# A minibinder at the helical surface of a hemerythrin domain

The target was a hemerythrin domain-containing protein from a Deltaproteobacteria bacterium: MLDLIDTLHAQHDEIAQIVDRVNDATTRGDVESVAKELDALATAVLAHLEVEDSRLYPALTRAAERTQLEVPAKIARTYEHNMQTISIALKAFLEKYSHSFVLDDFKRDWPLVCQLLTDRIASEEQTLYPLYTSWVGGET

The starting binder had 72 residues: QSEKEKEKEERKKLKKLAEKFAKYLEKQMEKMRKFIKEFDLSDEETEEMEEQIEELPEQNDELLKEAYKELD

A model of the two together, with the target as the first chain:
């Protein structure tokens, strides 16, 4: 039942639920819950990236080698490199908020990270995963 | 569906995906620059992120030009 794309969508749903719980805890002023949910977020994002790195990108690379089309391969590679930049921002954010912190600082900073993550997730669903389905799916 | 019709439909889909991707990169670049300005990063983190962001506009333009050549 769970093919690769189904797995990736489920991981996106899990990440979205964690983001919602961070937002709820922030509204309540519950700093302890914010810290707990940020740890869950880090774990979920790392697990998601592992599936993409071990399954999605290798499949796209093999398809690019067979078709010799440059554009789809460049899109996939750029998604990988863009995620490295996002990871710098995410790591810095999580480190700042892994210890005691001021809630008002978190409220200022958290939307910046949320926008990066939600835009990336939406792009994965609207562009990257359809690229996989159309391009890799046609090989079997 | 003939092999040529299937290939043409796939190329049209890939062209649209390239256009969506280019728009995503432009928006991400704007949001990453905002992050760099408003979040207290180390000098090393700032330099690393800025180097990657500075390459994006040219990479984006090259992607679109190549897409119109390769997929049209």
């Amino acid at each position: 039942m769970l093919d690769l794309i189904d797995t990736l969508h489920a991981q996106h749903d899990e990440i979205a639920q964690i983001v919602d719980r961070v937002n709820d805890a922030t509204t309540r002023g519950d700093v302890e819950s914010v810290a707990k949910e940020l740890d869950a977020l880090a774990t979920a994002v790392l697990a998601h990236l592992e599936v993409e790195d071990s399954r999605l990108y290798p499949a796209l690379t093999r398809a690019a080698e067979r078709t010799q089309l440059e554009v789809p391969a460049k899109i996939a590679r750029t998604y990988e490199h863009n995620m490295q930049t996002i990871s710098i921002a995410l790591k810095a954010f999580l480190e700042k908020y892994s210890h005691s912190f001021v809630l008002d600082d978190f409220k200022r900073d958290w939307p910046l990270v949320c926008q990066l993550l939600t835009d990336r997730i939406a792009s994965e669903e609207q562009t990257l995963y359809p690229l996989y389905t159309s391009w890799v799916g046609g090989e079997t | 569906q003939s092999e040529k019709e299937k290939e043409k439909e796939e190329r049209k889909k890939l062209k649209k995906l390239a256009e969506k991707f280019a728009k995503y990169l432009e928006k991400q670049m704007e949001k990453m620059r905002k992050f760099i300005k408003e979040f207290d990063l180390s000098d090393e983190e700032t330099e690393e992120m800025e180097e990657q962001i500075e390459e994006l506009p040219e990479q984006n333009d090259e992607l679109l030009k190549e897409a119109y050549k390769e997929l049209d």

The site was mostly helical. Binder helix 1 ran from target P72 and L131, past Y79, to a hydrophobic patch around A89, F93 and L112. After a loop, helix 2 returned along target I88 and K74 to V71.

All structures and binding changes here were computed, not measured. Below, edited positions belong to the binder, and their contact partners to the target.

## Helix 1 and the loop

Trial 1 changed Y to S at position 24, E to L at 38, F to R at 39 and L to E at 63. Y24 had touched target Y79 and N82, and F39 target A92 and F93. When this was modeled, the complex was greatly destabilized. No reliable pose emerged, plausibly because two aromatic anchors disappeared together.

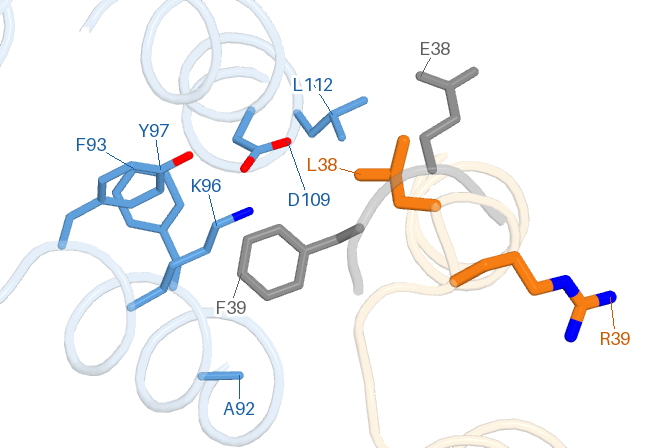
Edits at 39 (F to R) and 38 (E to L), overlaid on the earlier pose near target F93 and L112, with old side chains gray, new ones orange and target residues blue. These views use one predicted model apiece and draw its polar contacts as dashes; only those that persist from model to model count as bonds in the text.

Trial 2 changed L to H at position 14, Y to W at 24, E to Q at 45 and E to K at 66. Y24 had hydrogen-bonded to target N82. Predicted affinity declined. W24 kept most packing but lost that bond, which K66's new salt bridge to target E70 perhaps could not offset.

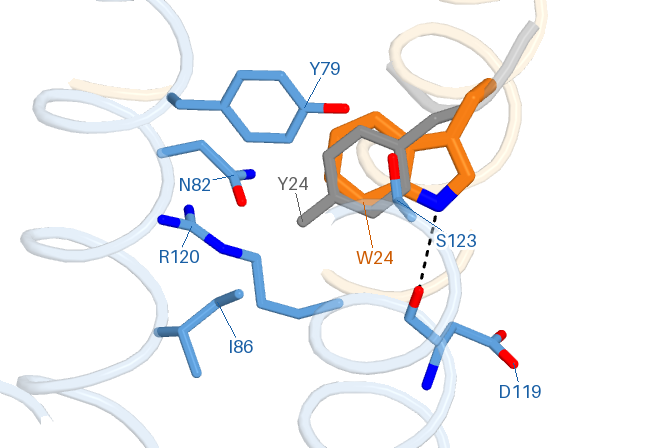
Y to W at position 24, beside target Y79 and N82.

Trial 3 changed L to M at position 17, F to D at 21, F to W at 35 and E to Q at 45. F21 had rested on target I75, and F35 on L116. This was predicted to be a poorer binder than the current lead. Both contacts disappeared, suggesting poorer hydrophobic coverage.

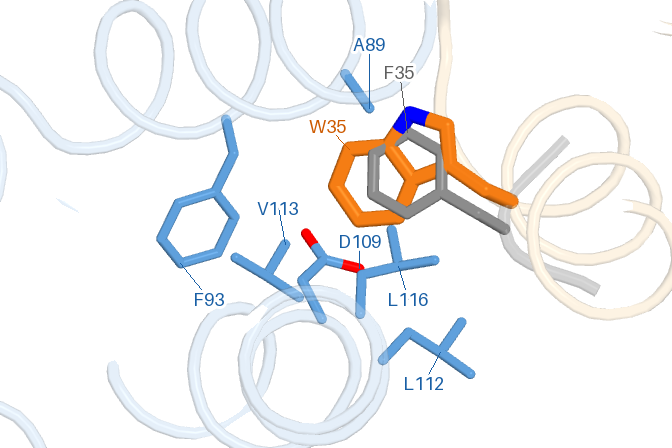
F to W at position 35, near target A89 and L112.

Trial 4 changed L to E at position 14, L to A at 17, K to F at 31 and E to R at 45. L17 had covered target T127, P130 and L131, while K31 paired with D119. With these edits, binding was predicted to be much worse. F31 found target L112 and L116, but A17 was probably too short for its patch.

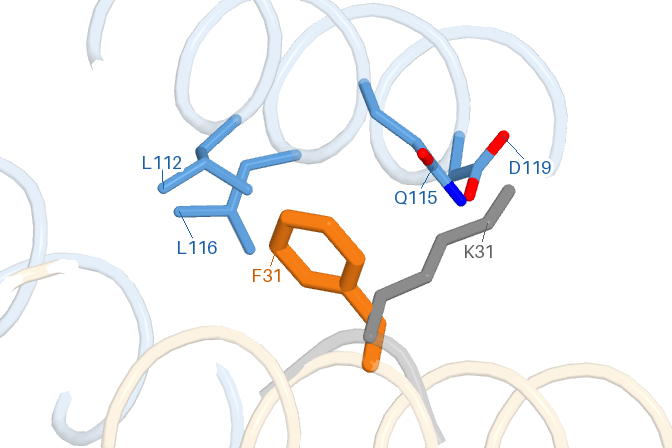
K to F at position 31, near target L116 and D119.

Trial 5 changed F to P at position 21, M to I at 32, L to I at 41 and E to D at 70. F21 had touched target Y79, and binder E70 had hydrogen-bonded to the backbone of target E70 and V71. The edits appeared to impair modeled binding severely. D70 made no lasting contact, and proline may have strained helix 1.

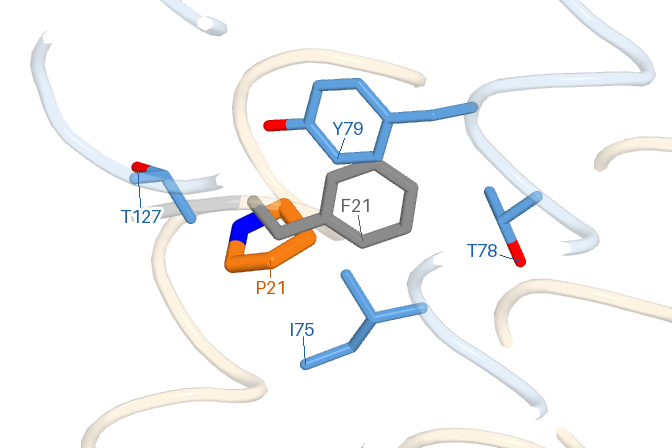
F to P at position 21, near target I75 and Y79.

## The center, around target T85 and L116

Trial 6 changed M to E at position 32, E to R at 48, Q to E at 59 and E to Y at 66. M32 had lain against target T85 and I86. The modeled complex was essentially unaffected, and the starting design remained the current lead. New hydrogen bonds, from E32 to target N82 and E59 to target T78 and H81, perhaps balanced lost packing.

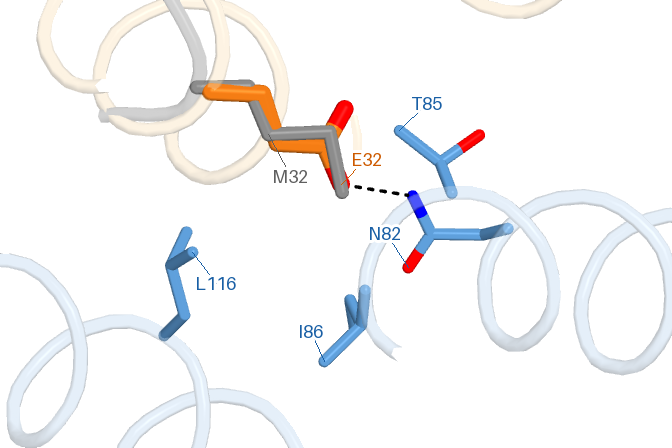
M to E at position 32, near target N82 and T85.

Trial 7 changed E to M at position 10, K to Q at 31, M to L at 32 and E to K at 55. K31 had paired with target D119, and M32 had touched T85 and I86. Predicted affinity improved, and this variant became the current lead. L32 reached target L116, while binder K27 took over the D119 salt bridge. Leucine may suit this hydrophobic spot, though no edit was tested alone.

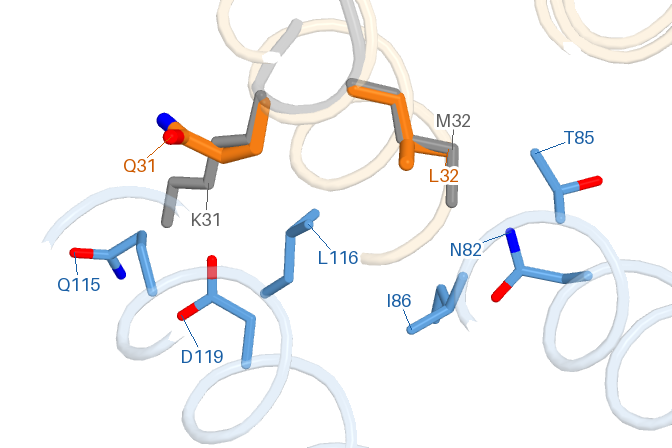
Edits at 32 (M to L) and 31 (K to Q), near target L116 and D119.

Trial 8 changed M to N at position 10, Q to W at 28, L to H at 32 and A to L at 67. Q28 had grazed target N82, and L32 had contacted T85 and L116. The variant was predicted to bind less well than the current lead. W28 and H32 both met target T85, possibly crowding the center, and binder Y24 lost its hydrogen bond.

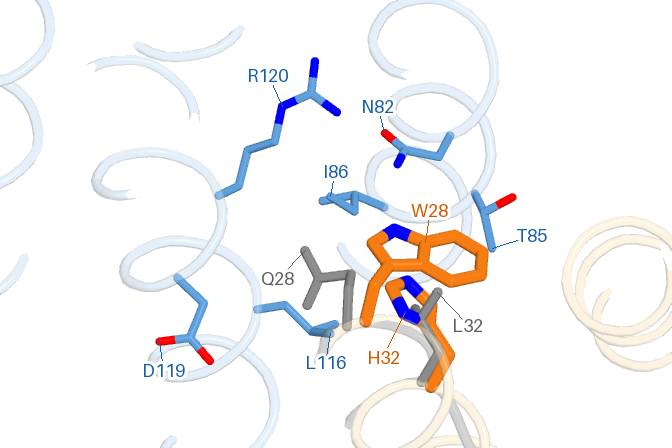
Edits at 32 (L to H) and 28 (Q to W), near target N82 and T85.

## The aromatic contacts and the end of helix 2

Trial 9 changed F to Y at position 21, Y to R at 24, L to F at 32 and A to G at 67. F21 and Y24 had shared target Y79. The edited binder was expected to bind far worse. Y21 kept its partners, but R24 left target Y79 and N82 for Q126, probably a poor exchange.

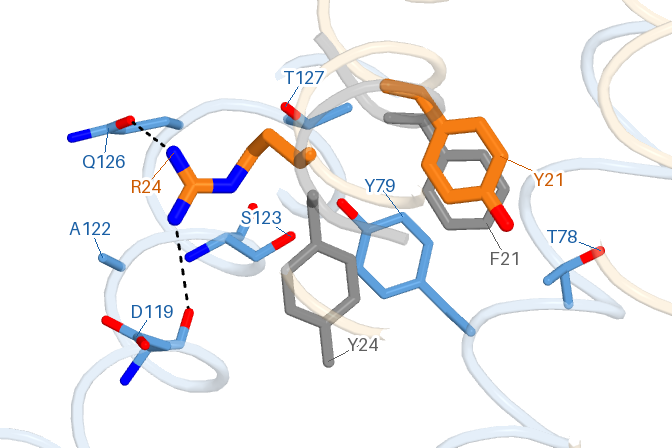
Edits at 24 (Y to R) and 21 (F to Y), near target Y79 and Q126.

Trial 10 changed F to L at positions 35 and 39, E to K at 66 and L to K at 71. The phenylalanines had covered the target patch around A89 and F93, and L71 had touched V71. These edits appeared to weaken predicted binding sharply. L35 retained only target L112 and K71 disengaged, suggesting lost hydrophobic packing at both ends of the site.

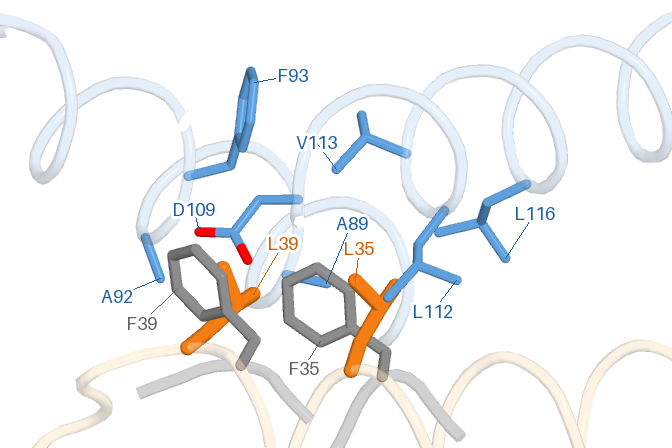
F to L at positions 35 and 39, near target F93 and L112.

Trial 11 changed R to T at position 11, K to A at 20, Y to F at 24 and E to Y at 70. Binder Y24 and E70 had hydrogen-bonded to target N82 and the backbone around V71, respectively. When modeled, the complex was destabilized. F24 preserved the ring packing, but neither replacement kept those bonds, a plausible cause.

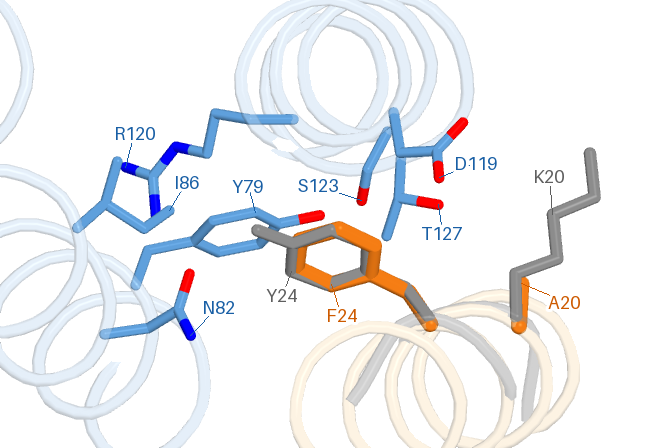
Edits at 24 (Y to F) and 20 (K to A), near target N82 and T127.

Trial 12 changed M to I at position 10, Q to W at 28, F to K at 35 and E to K at 48. F35 had spanned target A89, L112 and L116, while Q28 brushed N82. Predicted affinity fell steeply. W28 settled against target N82 and T85, but K35 held only L112, its charge probably unsuited to that patch.

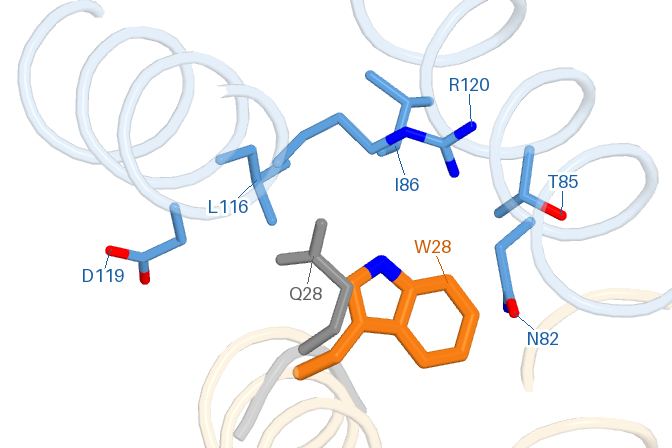
Q to W at position 28, near target N82 and T85.

Trial 13 changed Q to S at position 31, K to A at 34, L to T at 41 and E to Q at 70. K34 had touched target L112, and binder E70 the backbone around V71. This was predicted to be a weaker binder than the current lead. A34 and Q70 only skimmed the target, suggesting that reach at 34 or the carboxylate at 70 mattered.

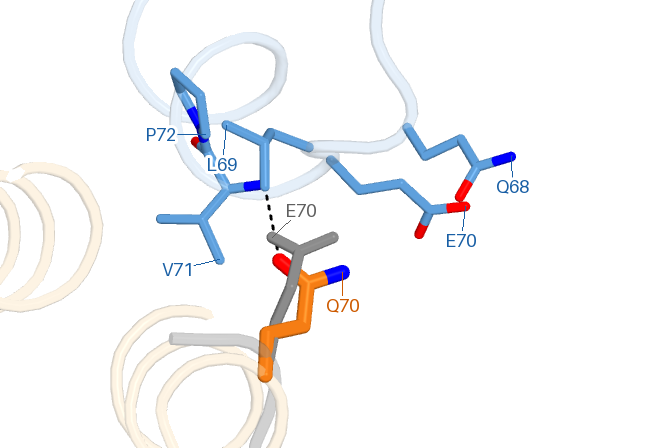
E to Q at position 70, near target E70 and V71.

Trial 14 changed M to E at position 10, Y to K at 24, F to Y at 35 and A to E at 67. Y24, F35 and A67 had contacted target Y79, A89 and V71, respectively. With these edits, much worse binding was predicted. Y35 added a hydrogen bond to target A89's backbone, but K24 lost target Y79 and E67 lost target V71, which likely cost more.

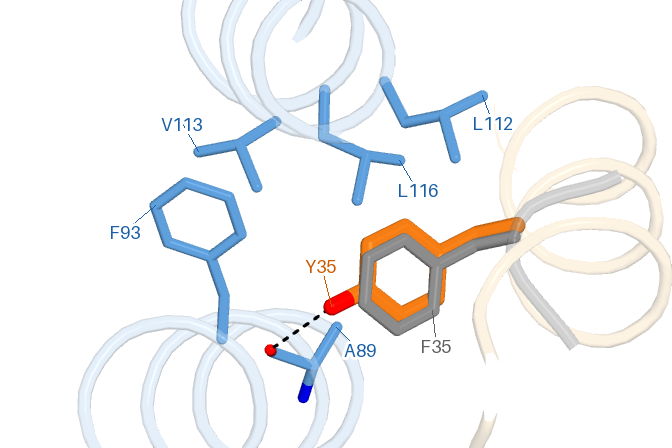
F to Y at position 35, near target A89 and L116.

## Target T78 and the flanking patches

Trial 15 changed F to G at position 21, L to F at 25, I to V at 53 and Q to M at 59. F21 had covered target I75, T78 and Y79, and L25 only T78. The edits appeared to improve modeled binding, and all entered the current lead. F25 spanned target T78, Y79 and N82, while M59 reached T78 and H81. A ring one helical turn along may have replaced F21, despite glycine's usual cost to a helix.

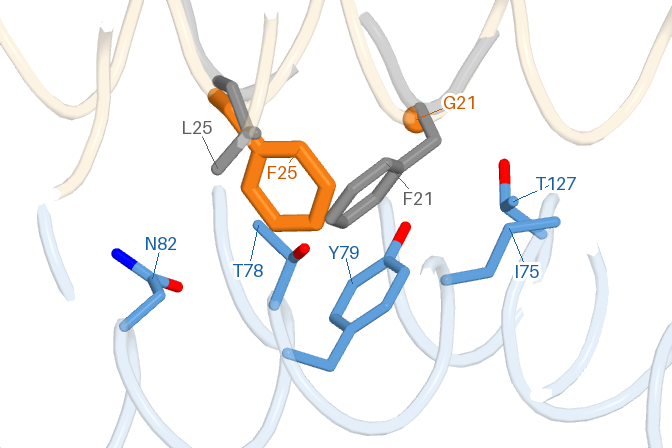
Edits at 25 (L to F) and 21 (F to G), near target T78 and Y79.

Trial 16 changed L to D at position 14, D to E at 40, M to G at 59 and E to A at 66. L14 had touched target P72 and W135, and M59 target T78 and H81. The modeled complex lost stability. D14 hydrogen-bonded to target S134, but G59 made little contact, and losing two nonpolar side chains probably hurt.

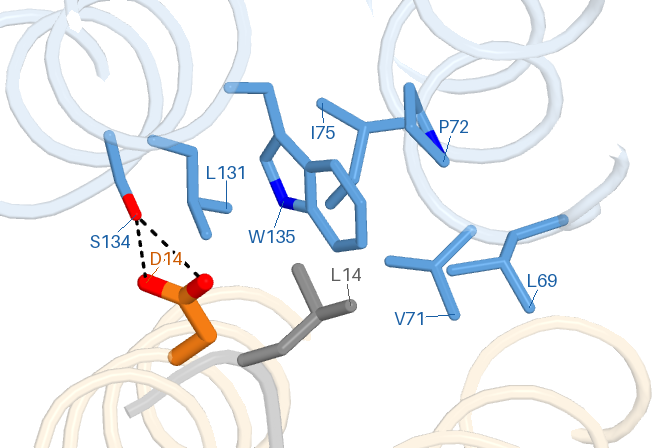
L to D at position 14, near target P72 and S134.

Trial 17 changed F to D at position 35, F to S at 39, L to K at 56 and L to Y at 71. F35 had rested on target A89 and L112, and F39 on F93. Predicted affinity dropped drastically. No dependable pose remained, plausibly because small polar residues could not cover this hydrophobic patch.

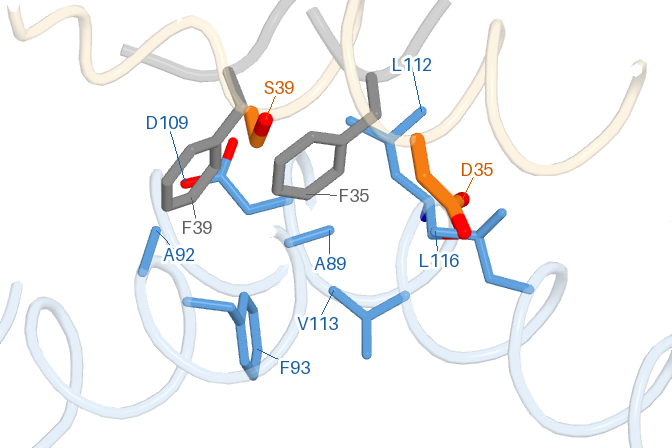
Edits at 39 (F to S) and 35 (F to D), overlaid on the earlier pose near target F93 and L112.

Trial 18 changed A to V at position 18, Y to R at 24, F to M at 35 and E to N at 70. Binder Y24 had engaged target Y79 and N82, and binder E70 the backbone around V71. This variant was expected to bind more weakly than the current lead. R24 again turned toward target Q126 and N70 lacked the backbone bonds, either of which could have contributed.

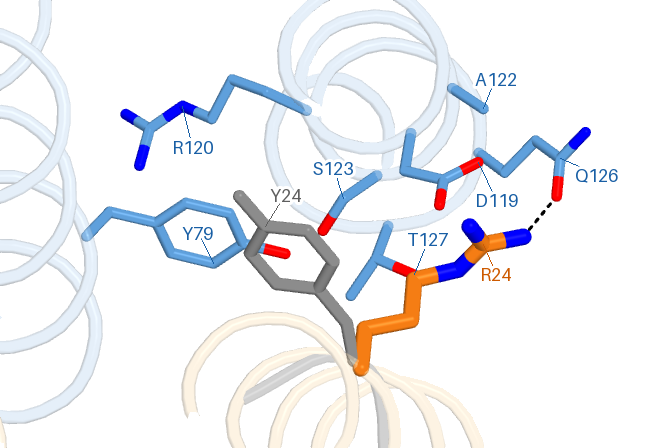
Y to R at position 24, near target S123 and Q126.

Trial 19 changed L to M at position 17, F to Q at 25, E to R at 38 and L to H at 41. L17 had touched target T127, and F25 target Y79. With these edits, worse binding was expected. Both contacts vanished, and Q25's hydrogen bond to target N82 apparently could not compensate.

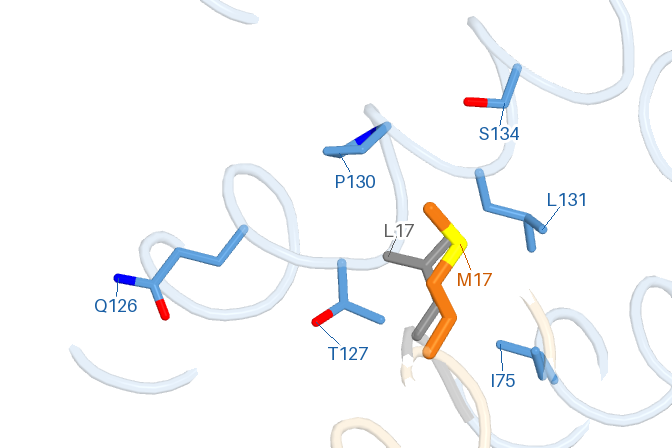
L to M at position 17, near target T127 and L131.

## The whole interface

The best design came from trial 15 and also carried the edits of trial 7: QSEKEKEKEMRKKLKKLAEKGAKYFEKQMEQLRKFIKEFDLSDEETEEMEEQVEKLPEMNDELLKEAYKELD

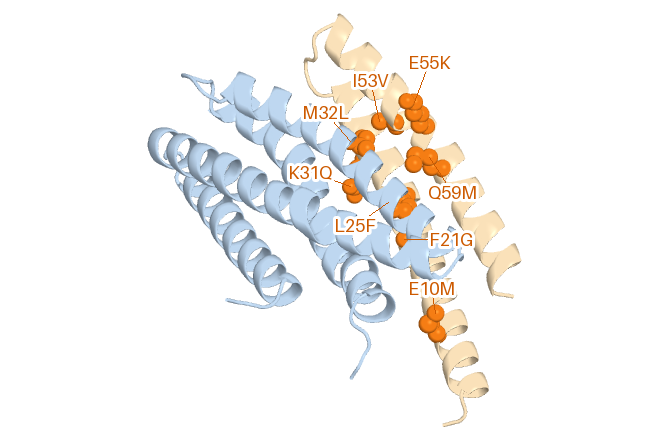
The final complex, with the target pale blue, the binder pale orange and side chains that differ from the start as orange spheres.

Because edits came in groups, each position's role remains an inference. The predictions favored phenylalanines at binder positions 35 and 39 over target A89, F93 and L112, and tyrosine at 24, offering a ring to target Y79 and a hydrogen bond to N82. They also favored a second ring beside target Y79, supplied by F25 in the best design, leucines at 14, 17 and 32, methionine at 59, and glutamate at 70 to reach the target backbone.

They disfavored small or charged replacements at 24, 35 and 39, proline within helix 1, and tryptophan at 28. New polar contacts seldom made up for lost hydrophobic packing.